Side-chain replacements in a nanobody against a Francisella helix-turn-helix protein

The target was a helix-turn-helix domain-containing protein from Francisella.

Target sequence: MKSKTQMILEHLQRGDTLSTWEAIQLYKSTRLPAVVKVLSNRGYQIENISPSKNRFGVYRLIKSKNNQTQH

Starting nanobody, numbered sequentially along the chain: QVKLQQSGGGLVQPGGSLRLSCAASESITGPNIMGWYRQAPGNQRELVATITDGGDTTYADSVKGRFTISRDNAKNTVYLQMNNLEPGDTAVYYCNLLRFPSVPTVQRYWGQGTQVTVSS

Predicted structure:
Amino acid sequence: MKSKTQMILEHLQRGDTLSTWEAIQLYKSTRLPAVVKVLSNRGYQIENISPSKNRFGVYRLIKSKNNQTQH
Amino acid sequence: QVKLQQSGGGLVQPGGSLRLSCAASESITGPNIMGWYRQAPGNQRELVATITDGGDTTYADSVKGRFTISRDNAKNTVYLQMNNLEPGDTAVYYCNLLRFPSVPTVQRYWGQGTQVTVSS
Repeated sequence: MKSKTQMILEHLQRGDTLSTWEAIQLYKSTRLPAVVKVLSNRGYQIENISPSKNRFGVYRLIKSKNNQTQH
Repeated sequence: QVKLQQSGGGLVQPGGSLRLSCAASESITGPNIMGWYRQAPGNQRELVATITDGGDTTYADSVKGRFTISRDNAKNTVYLQMNNLEPGDTAVYYCNLLRFPSVPTVQRYWGQGTQVTVSS
């Protein structure tokens, strides 16, 4: 059974953005910034593109050779 | 309900240029992100470029330096200027709008798609 972290990674790898609210609705993850930090520590480059970063996050995976070839 | 109408696209030779346009059916107020995604057959959808209501931009590494996103808020329109096109840019390009009418709510809208083909 896939973890919430793995499901969120796969969402971002599809090329879709993921907002804080959508992570709750889709994956029951109330701690998206913490998941993003975990993924960043694993070497994924994830950018917050929110127009209001102090109020909510909107994350996207930066596709690069390192991100694609690491897994 | 916002409708996104795309225009531009078509067939172009490598090294050529195209400009895509996407007009929203109504004024887009408040925090929002407009942008462009693309999908080639057999591939997952890829973010190409985004621009916030405040003008902050994001680009995929594969298009940096060749593509420029811009917006005209008075016309509710976002543009993608694509220069030095390569066969790998061949895809259906989709306009996207994310609106944030109240935290934490998000509304997502997609345009109908427009084909870009780069072939000699």

All structures and binding effects described here were computed and would need to be confirmed by experiment.

Design 1 made the replacements I33->L, F100->L and R108->H in the starting nanobody, the initial working design. Binder I33 had packed against target I49, P51 and V58, and F100 against target P51, F56 and V58, while R108 had formed hydrogen bonds with target T17 and a salt bridge with target E22. Together, the changes decreased the predicted affinity. No reliable pose emerged. Histidine, shorter and mostly uncharged, probably could not reproduce the arginine's bonds, although its effect was not isolated.

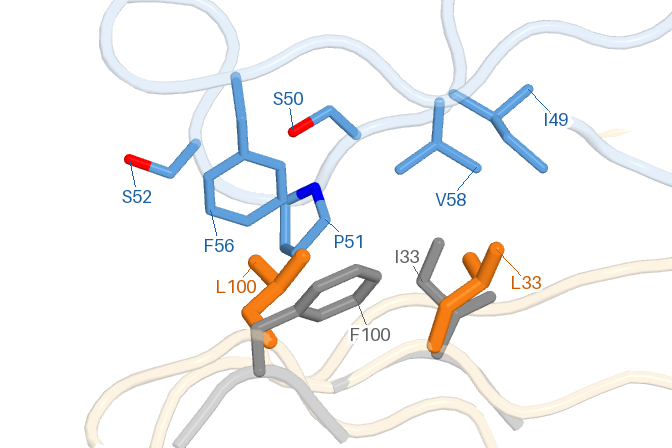
Binder I33->L and F100->L laid onto the earlier pose near target I49, P51, F56 and V58, with old side chains gray, new ones orange and target residues blue. These views use one predicted model apiece and draw its polar contacts as dashes; the text counts only contacts that most of the models share.

Design 2 combined I33->D, L98->I and P104->F. Binder I33 had lain on target I49, P51 and V58, L98 had grazed target T17 and V58, and P104 had rested on target W21. In the model, this variant looked like a better binder, and it became the working design. The pose shifted: D33 formed a salt bridge with target R60, I98 packed against target I49, and F104 brushed target F56. Binder Y37 and T50 gained contacts with target G15 and R60, respectively, while T52, T58 and F100 lost some packing. The new polar bonds to R60 may have outweighed those losses.

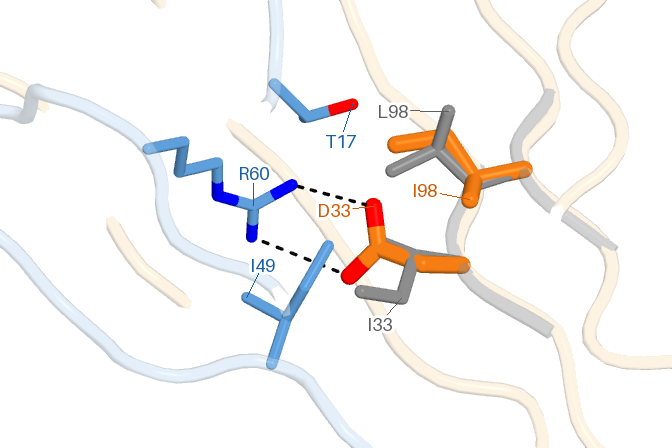
Binder I33->D and L98->I near target T17, I49 and R60, with the old binder laid onto the new pose.

Design 3 carried F100->L alone. This CDR3 phenylalanine had packed against target I49, S50, P51 and V58, with its backbone hydrogen-bonded to target R55. Swapping in leucine was predicted to leave a much weaker binder, which could not be placed with confidence. The largely nonpolar patch apparently needed the broad face of the ring.

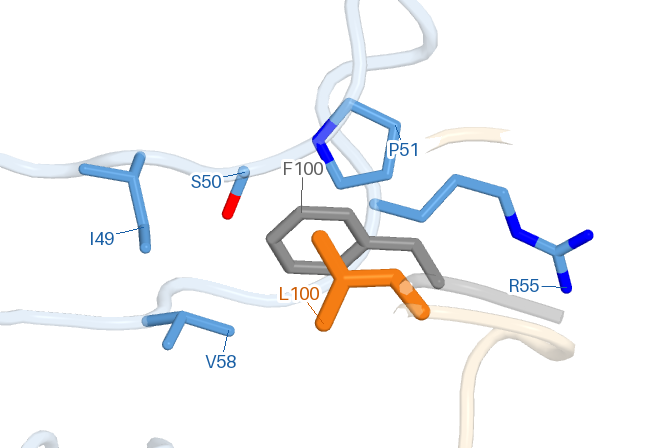
Binder F100->L beside target I49, S50, P51, R55 and V58.

Design 4 introduced T50->Q, F100->K, S102->Y and F104->I. Binder T50 had hydrogen-bonded to target R60, F100 had covered the patch around target P51, the S102 backbone had bonded to target R55, and F104 had grazed target F56. These changes sharply decreased the computed affinity and left the pose uncertain. A charged lysine on a nonpolar surface was one plausible cause.

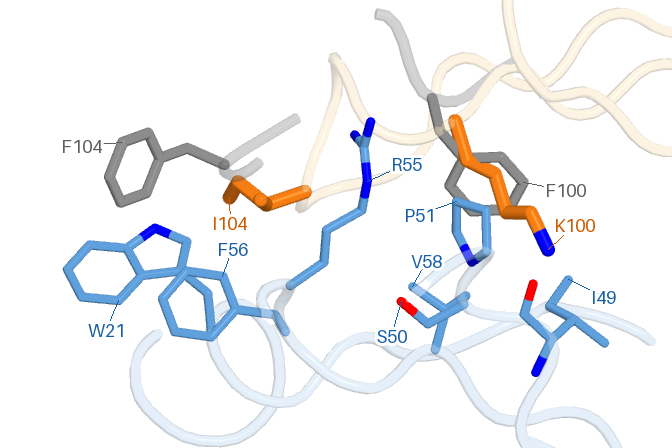
Binder F100->K and F104->I laid onto the earlier pose near target W21, P51, F56 and V58.

Design 5 made the replacement N32->S at a CDR1 position with no persistent target contact. The variant looked like neither a better nor a worse binder than the working design in the prediction, and it was not kept. Serine made no lasting contact either, which probably explained the indifference.

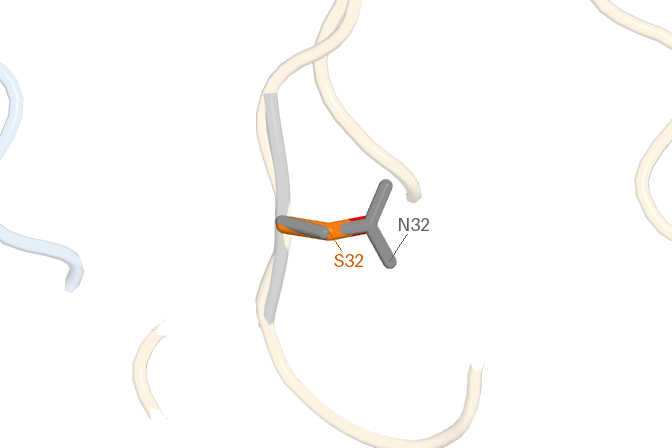
Binder N32->S, with no target residue close enough to be drawn.

Design 6 combined T50->V, S102->L and F104->L. Binder T50 and the S102 backbone had hydrogen-bonded to target R60 and R55, respectively, and F104 had lightly touched target F56. Swapping in these residues was expected to weaken binding greatly, and no dependable pose was found. Valine has threonine's shape without its hydroxyl, so loss of the bond to R60 may have contributed.

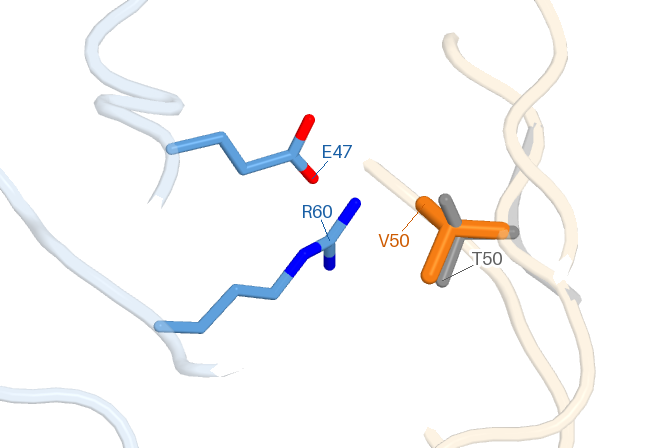
Binder T50->V laid onto the earlier pose near target E47 and R60.

Design 7 introduced N32->S, D33->I, V103->L and T105->A. Binder D33 had paired with target R60 and V103 had packed against target R55, whereas N32 and T105 had no steady partners. The changes increased the predicted affinity, and all four entered the working design. In a shifted pose, I33 again covered target I49, P51 and V58, L103 reached target R55 and F56, and S32 and A105 grazed target P51 and W21, respectively. Binder T52 and T58 regained their packing and Q44 hydrogen-bonded to target K63, while Y37 and T50 lost the contacts gained earlier. Broader nonpolar packing seemed to more than repay the lost bonds to target R60, though no single replacement could be credited.

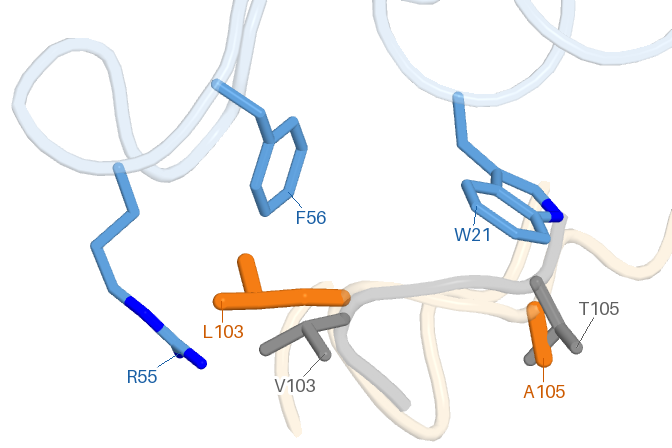
Binder V103->L and T105->A near target W21, R55 and F56, with the old binder laid onto the new pose.

Design 8 carried P31->V, S32->V, F100->V and V106->A. Binder P31 and, marginally, S32 had touched target P51, F100 had covered target P51, F56 and V58, and V106 had met target W21 and E22. As modelled, the variant looked like a far worse binder than the working design and had no trustworthy pose. The smaller side chains at 100 and 106 probably removed packing from two patches at once.

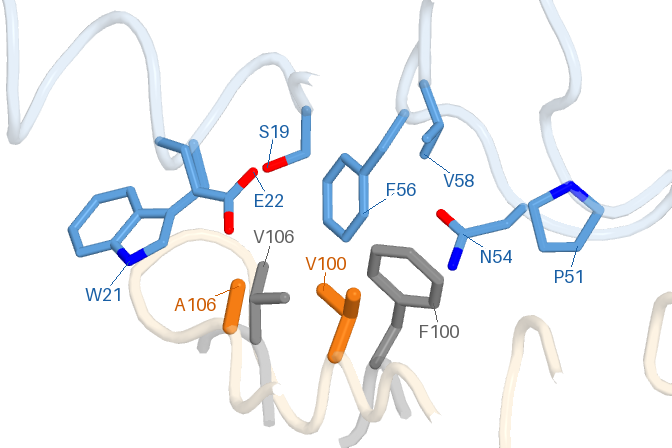
Binder F100->V and V106->A near target W21, E22, P51, F56 and V58.

Design 9 altered CDR3 with I98->T, L103->E, F104->Y and V106->T. Binder I98 had grazed target T17, L103 had lain against target R55 and F56, and V106 against target W21 and E22. F104 had packed on target W21 and bonded to it through the binder backbone. Swapping in this set was predicted to leave a much weaker binder, and its contacts could not be assigned. Every replacement added polarity, which may have suited the target's aromatic rings poorly, even with R55 available to pair with glutamate.

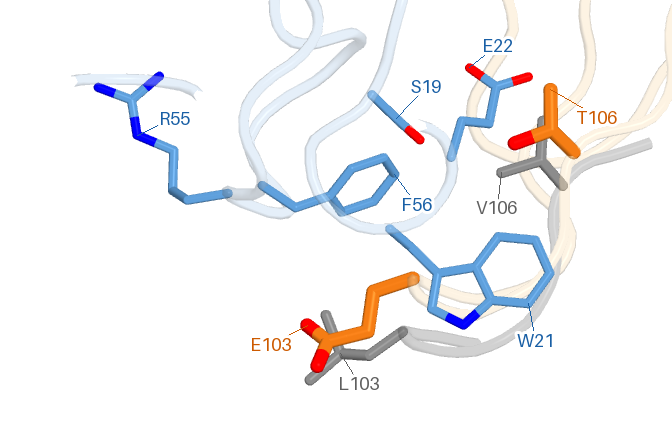
Binder V106->T and L103->E near target W21, E22, R55 and F56.

Design 10 made the single replacement T58->I in CDR2, where threonine had packed against target I49. The change greatly decreased the predicted affinity. Without a reliable pose, contacts could not explain the loss. The larger side chain, lacking a hydroxyl, may have fitted badly near the charged target residues E47 and R60.

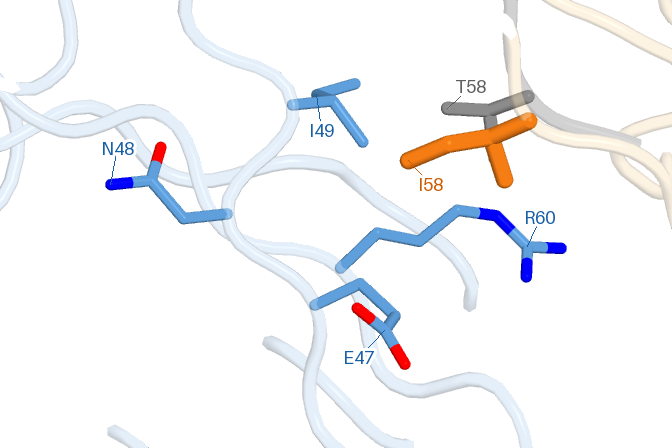
Binder T58->I beside target E47, N48, I49 and R60.

Design 11 combined S32->L, T58->Y, L103->W and F104->L. The old residues had touched, in order, target P51 (lightly), I49, the R55 and F56 pair, and W21. This variant looked like a far poorer binder in the model, and its placement was uncertain. Crowding by the three enlarged side chains and loss of the ring at 104 were both possible causes.

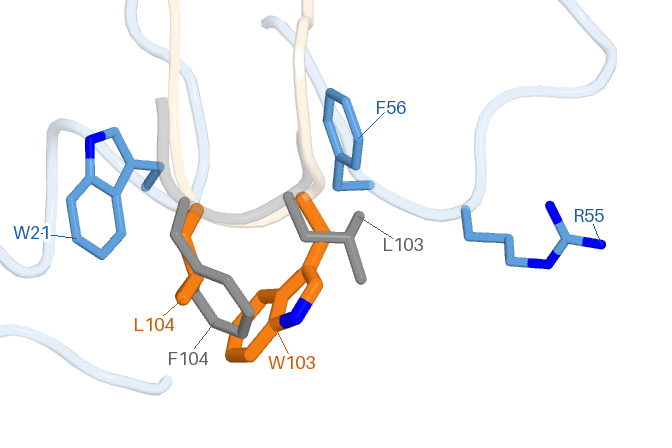
Binder L103->W and F104->L near target W21, R55 and F56.

Design 12 introduced T52->N, T58->K, F104->T and A105->Y. Binder T52 had packed against target P51, T58 against target I49, and F104 against target W21, which A105 only brushed. Swapping in all four was computed to weaken binding severely, with no convincing pose. More polar residues at three packing positions probably matched their nonpolar partners less well.

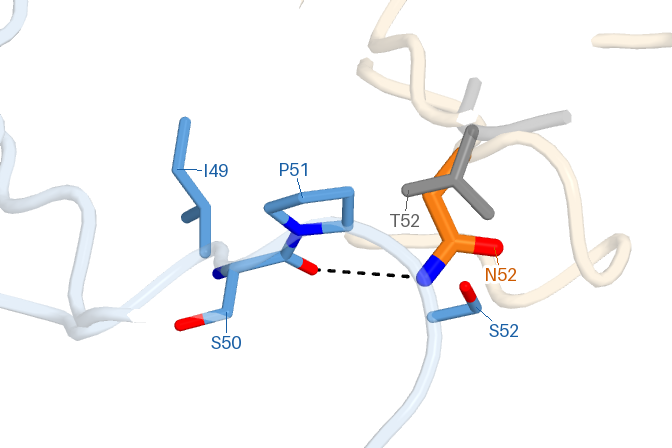
Binder T52->N beside target I49, S50, P51 and S52.

Design 13 carried S32->R, T50->R and Y59->A, at positions that had only grazed target P51, I49 and R60, respectively. The changes strongly decreased the modelled affinity. The pose shifted, and R50 formed a salt bridge with target E47 but sat close to the like-charged target R60, while R32 and A59 made no steady contact. Binder Y37 gained contacts with target G15 and R60, Q44 traded target K63 for Q13, and I33 lost target P51 and V58. Repulsion and lost central packing likely outweighed the new contacts.

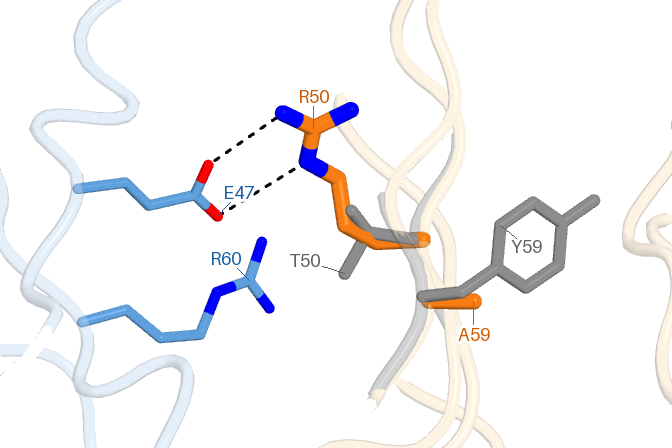
Binder T50->R and Y59->A near target E47 and R60, with the old binder laid onto the new pose.

Design 14 combined S32->N, T52->S, F104->T and V106->G. Binder T52 and, faintly, S32 had touched target P51, F104 had rested on target W21, and V106 on target W21 and E22. The variant looked like a much worse binder than the working design in the prediction. No pose was secure, but trimming both 104 and 106 would probably have uncovered the target tryptophan.

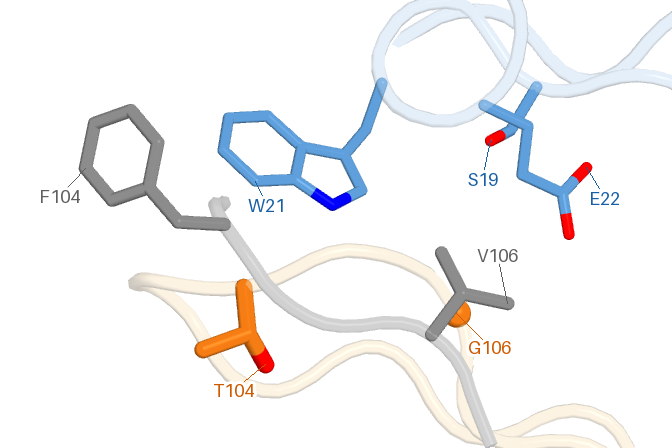
Binder V106->G and F104->T near target S19, W21 and E22.

Design 15 introduced T58->N, F104->T and A105->Y. Binder T58 had met target I49, and F104 and, slightly, A105 had met target W21. Swapping these in was predicted to leave a far weaker binder, again without a dependable pose. Because T52 was intact, a loss like that of design 12 did not require its replacement, but the other effects remained unseparated.

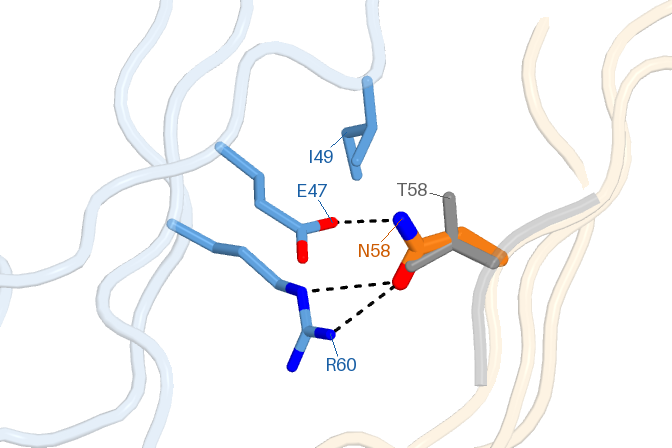
Binder T58->N beside target E47, I49 and R60.

Design 16 made the single replacement D53->N in CDR2, where aspartate had lightly touched target P51. The change increased the predicted affinity and was carried into the working design. Asparagine touched P51 just as lightly, so its contacts did not explain the gain. Removing a charge beside a nonpolar patch may have lowered the cost of displacing water.

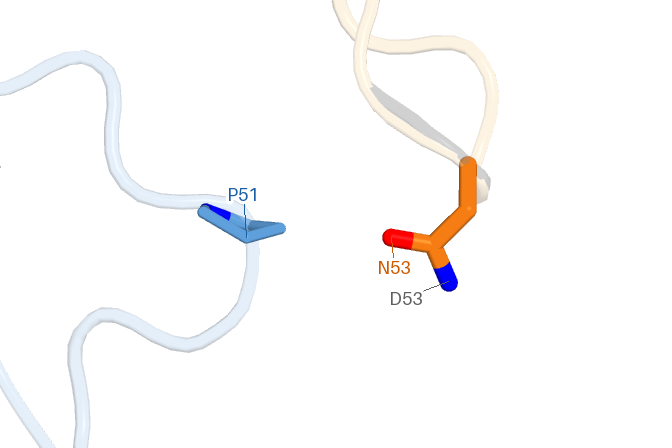
Binder D53->N beside target P51.

Design 17 carried F104->P alone. The phenylalanine had packed against target W21, with its backbone hydrogen-bonded to that residue. As computed, the variant looked like a far worse binder than the working design. Proline still packed on W21 but lacked the hydrogen bond. Binder P31 and L103 lost packing on target P51 and R55, respectively, although R108 gained some on target E22. Proline, which has no amide hydrogen and restricts the backbone, probably altered how the loop sat.

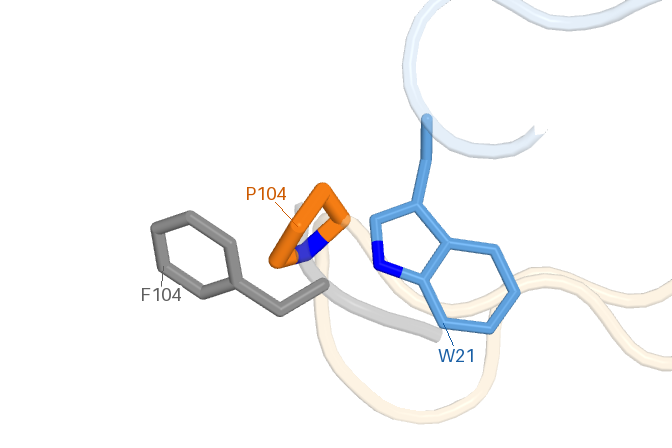
Binder F104->P beside target W21.

Design 18 combined T50->V, F100->Y and V106->P. Binder T50 had grazed target I49, F100 had covered target P51, F56 and V58, and V106 had met target W21 and E22. Swapping in the three was expected to give a much weaker binder, and the pose was unresolved. A buried tyrosine hydroxyl or a loop distorted by proline could have been responsible.

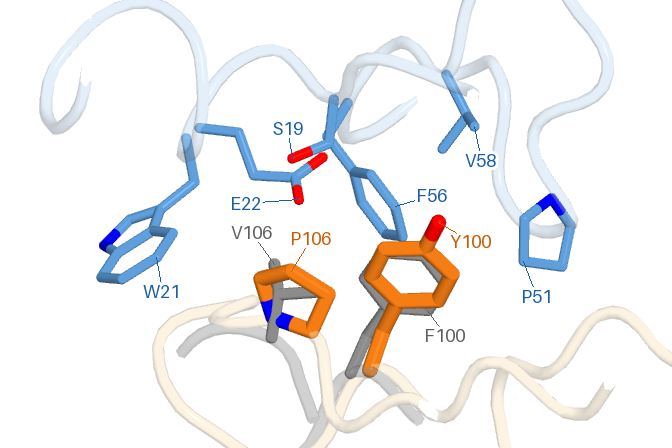
Binder F100->Y and V106->P near target W21, E22, P51, F56 and V58.

Design 19 introduced T52->I, Y59->E, I98->Y and F104->V. Binder T52 had packed against target P51, the Y59 backbone had bonded to target R60, I98 had brushed target T17, and F104 had engaged target W21. The changes greatly decreased the predicted affinity and yielded no credible pose. Added bulk at 98 and loss of the ring at 104 were among the possible reasons.

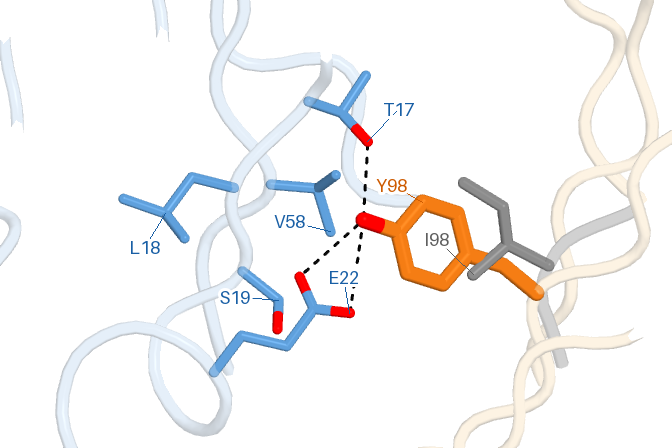
Binder I98->Y near target T17, L18, S19, E22 and V58.

Design 16 was the best overall, with a confidently modelled interface and far better predicted binding than the starting nanobody. It retained N32->S, D53->N, L98->I, V103->L, P104->F and T105->A, position 33 having returned to isoleucine.

Final sequence: QVKLQQSGGGLVQPGGSLRLSCAASESITGPSIMGWYRQAPGNQRELVATITNGGDTTYADSVKGRFTISRDNAKNTVYLQMNNLEPGDTAVYYCNLIRFPSLFAVQRYWGQGTQVTVSS

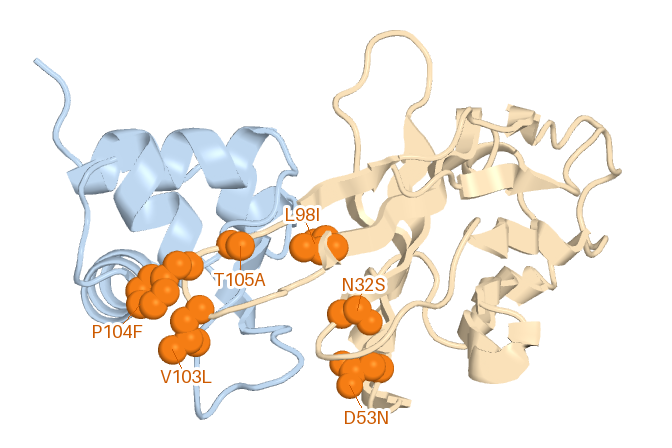
The whole final complex, with the target pale blue, the binder pale orange and side chains that differ from the start as orange spheres.

Overall, the predictions favored nonpolar cover for two target patches. Binder P31, I33, T52, T58, F100 and L103 covered the surface formed by target I49, P51, R55, F56 and V58, while F104 and V106 covered target W21. Single replacements supported phenylalanine over leucine at 100, phenylalanine with its backbone hydrogen bond over proline at 104, threonine over isoleucine at 58, and neutral asparagine over aspartate at 53. Support for aliphatic side chains at 33, 103 and 106 came only from combined changes, and aspartate at 33 was accommodated in another pose.

Around this core, the favored design linked binder R108 to target T17 and E22, R45 to target D16, Q44 to target K63, and L47 and the Y59 backbone to target R60, though none of these contacts was tested alone. The predictions disfavored designs that placed a positive charge beside target R60, enlarged binder residue 58, put proline at 104 or 106, or made the CDR3 packing residues smaller or more polar.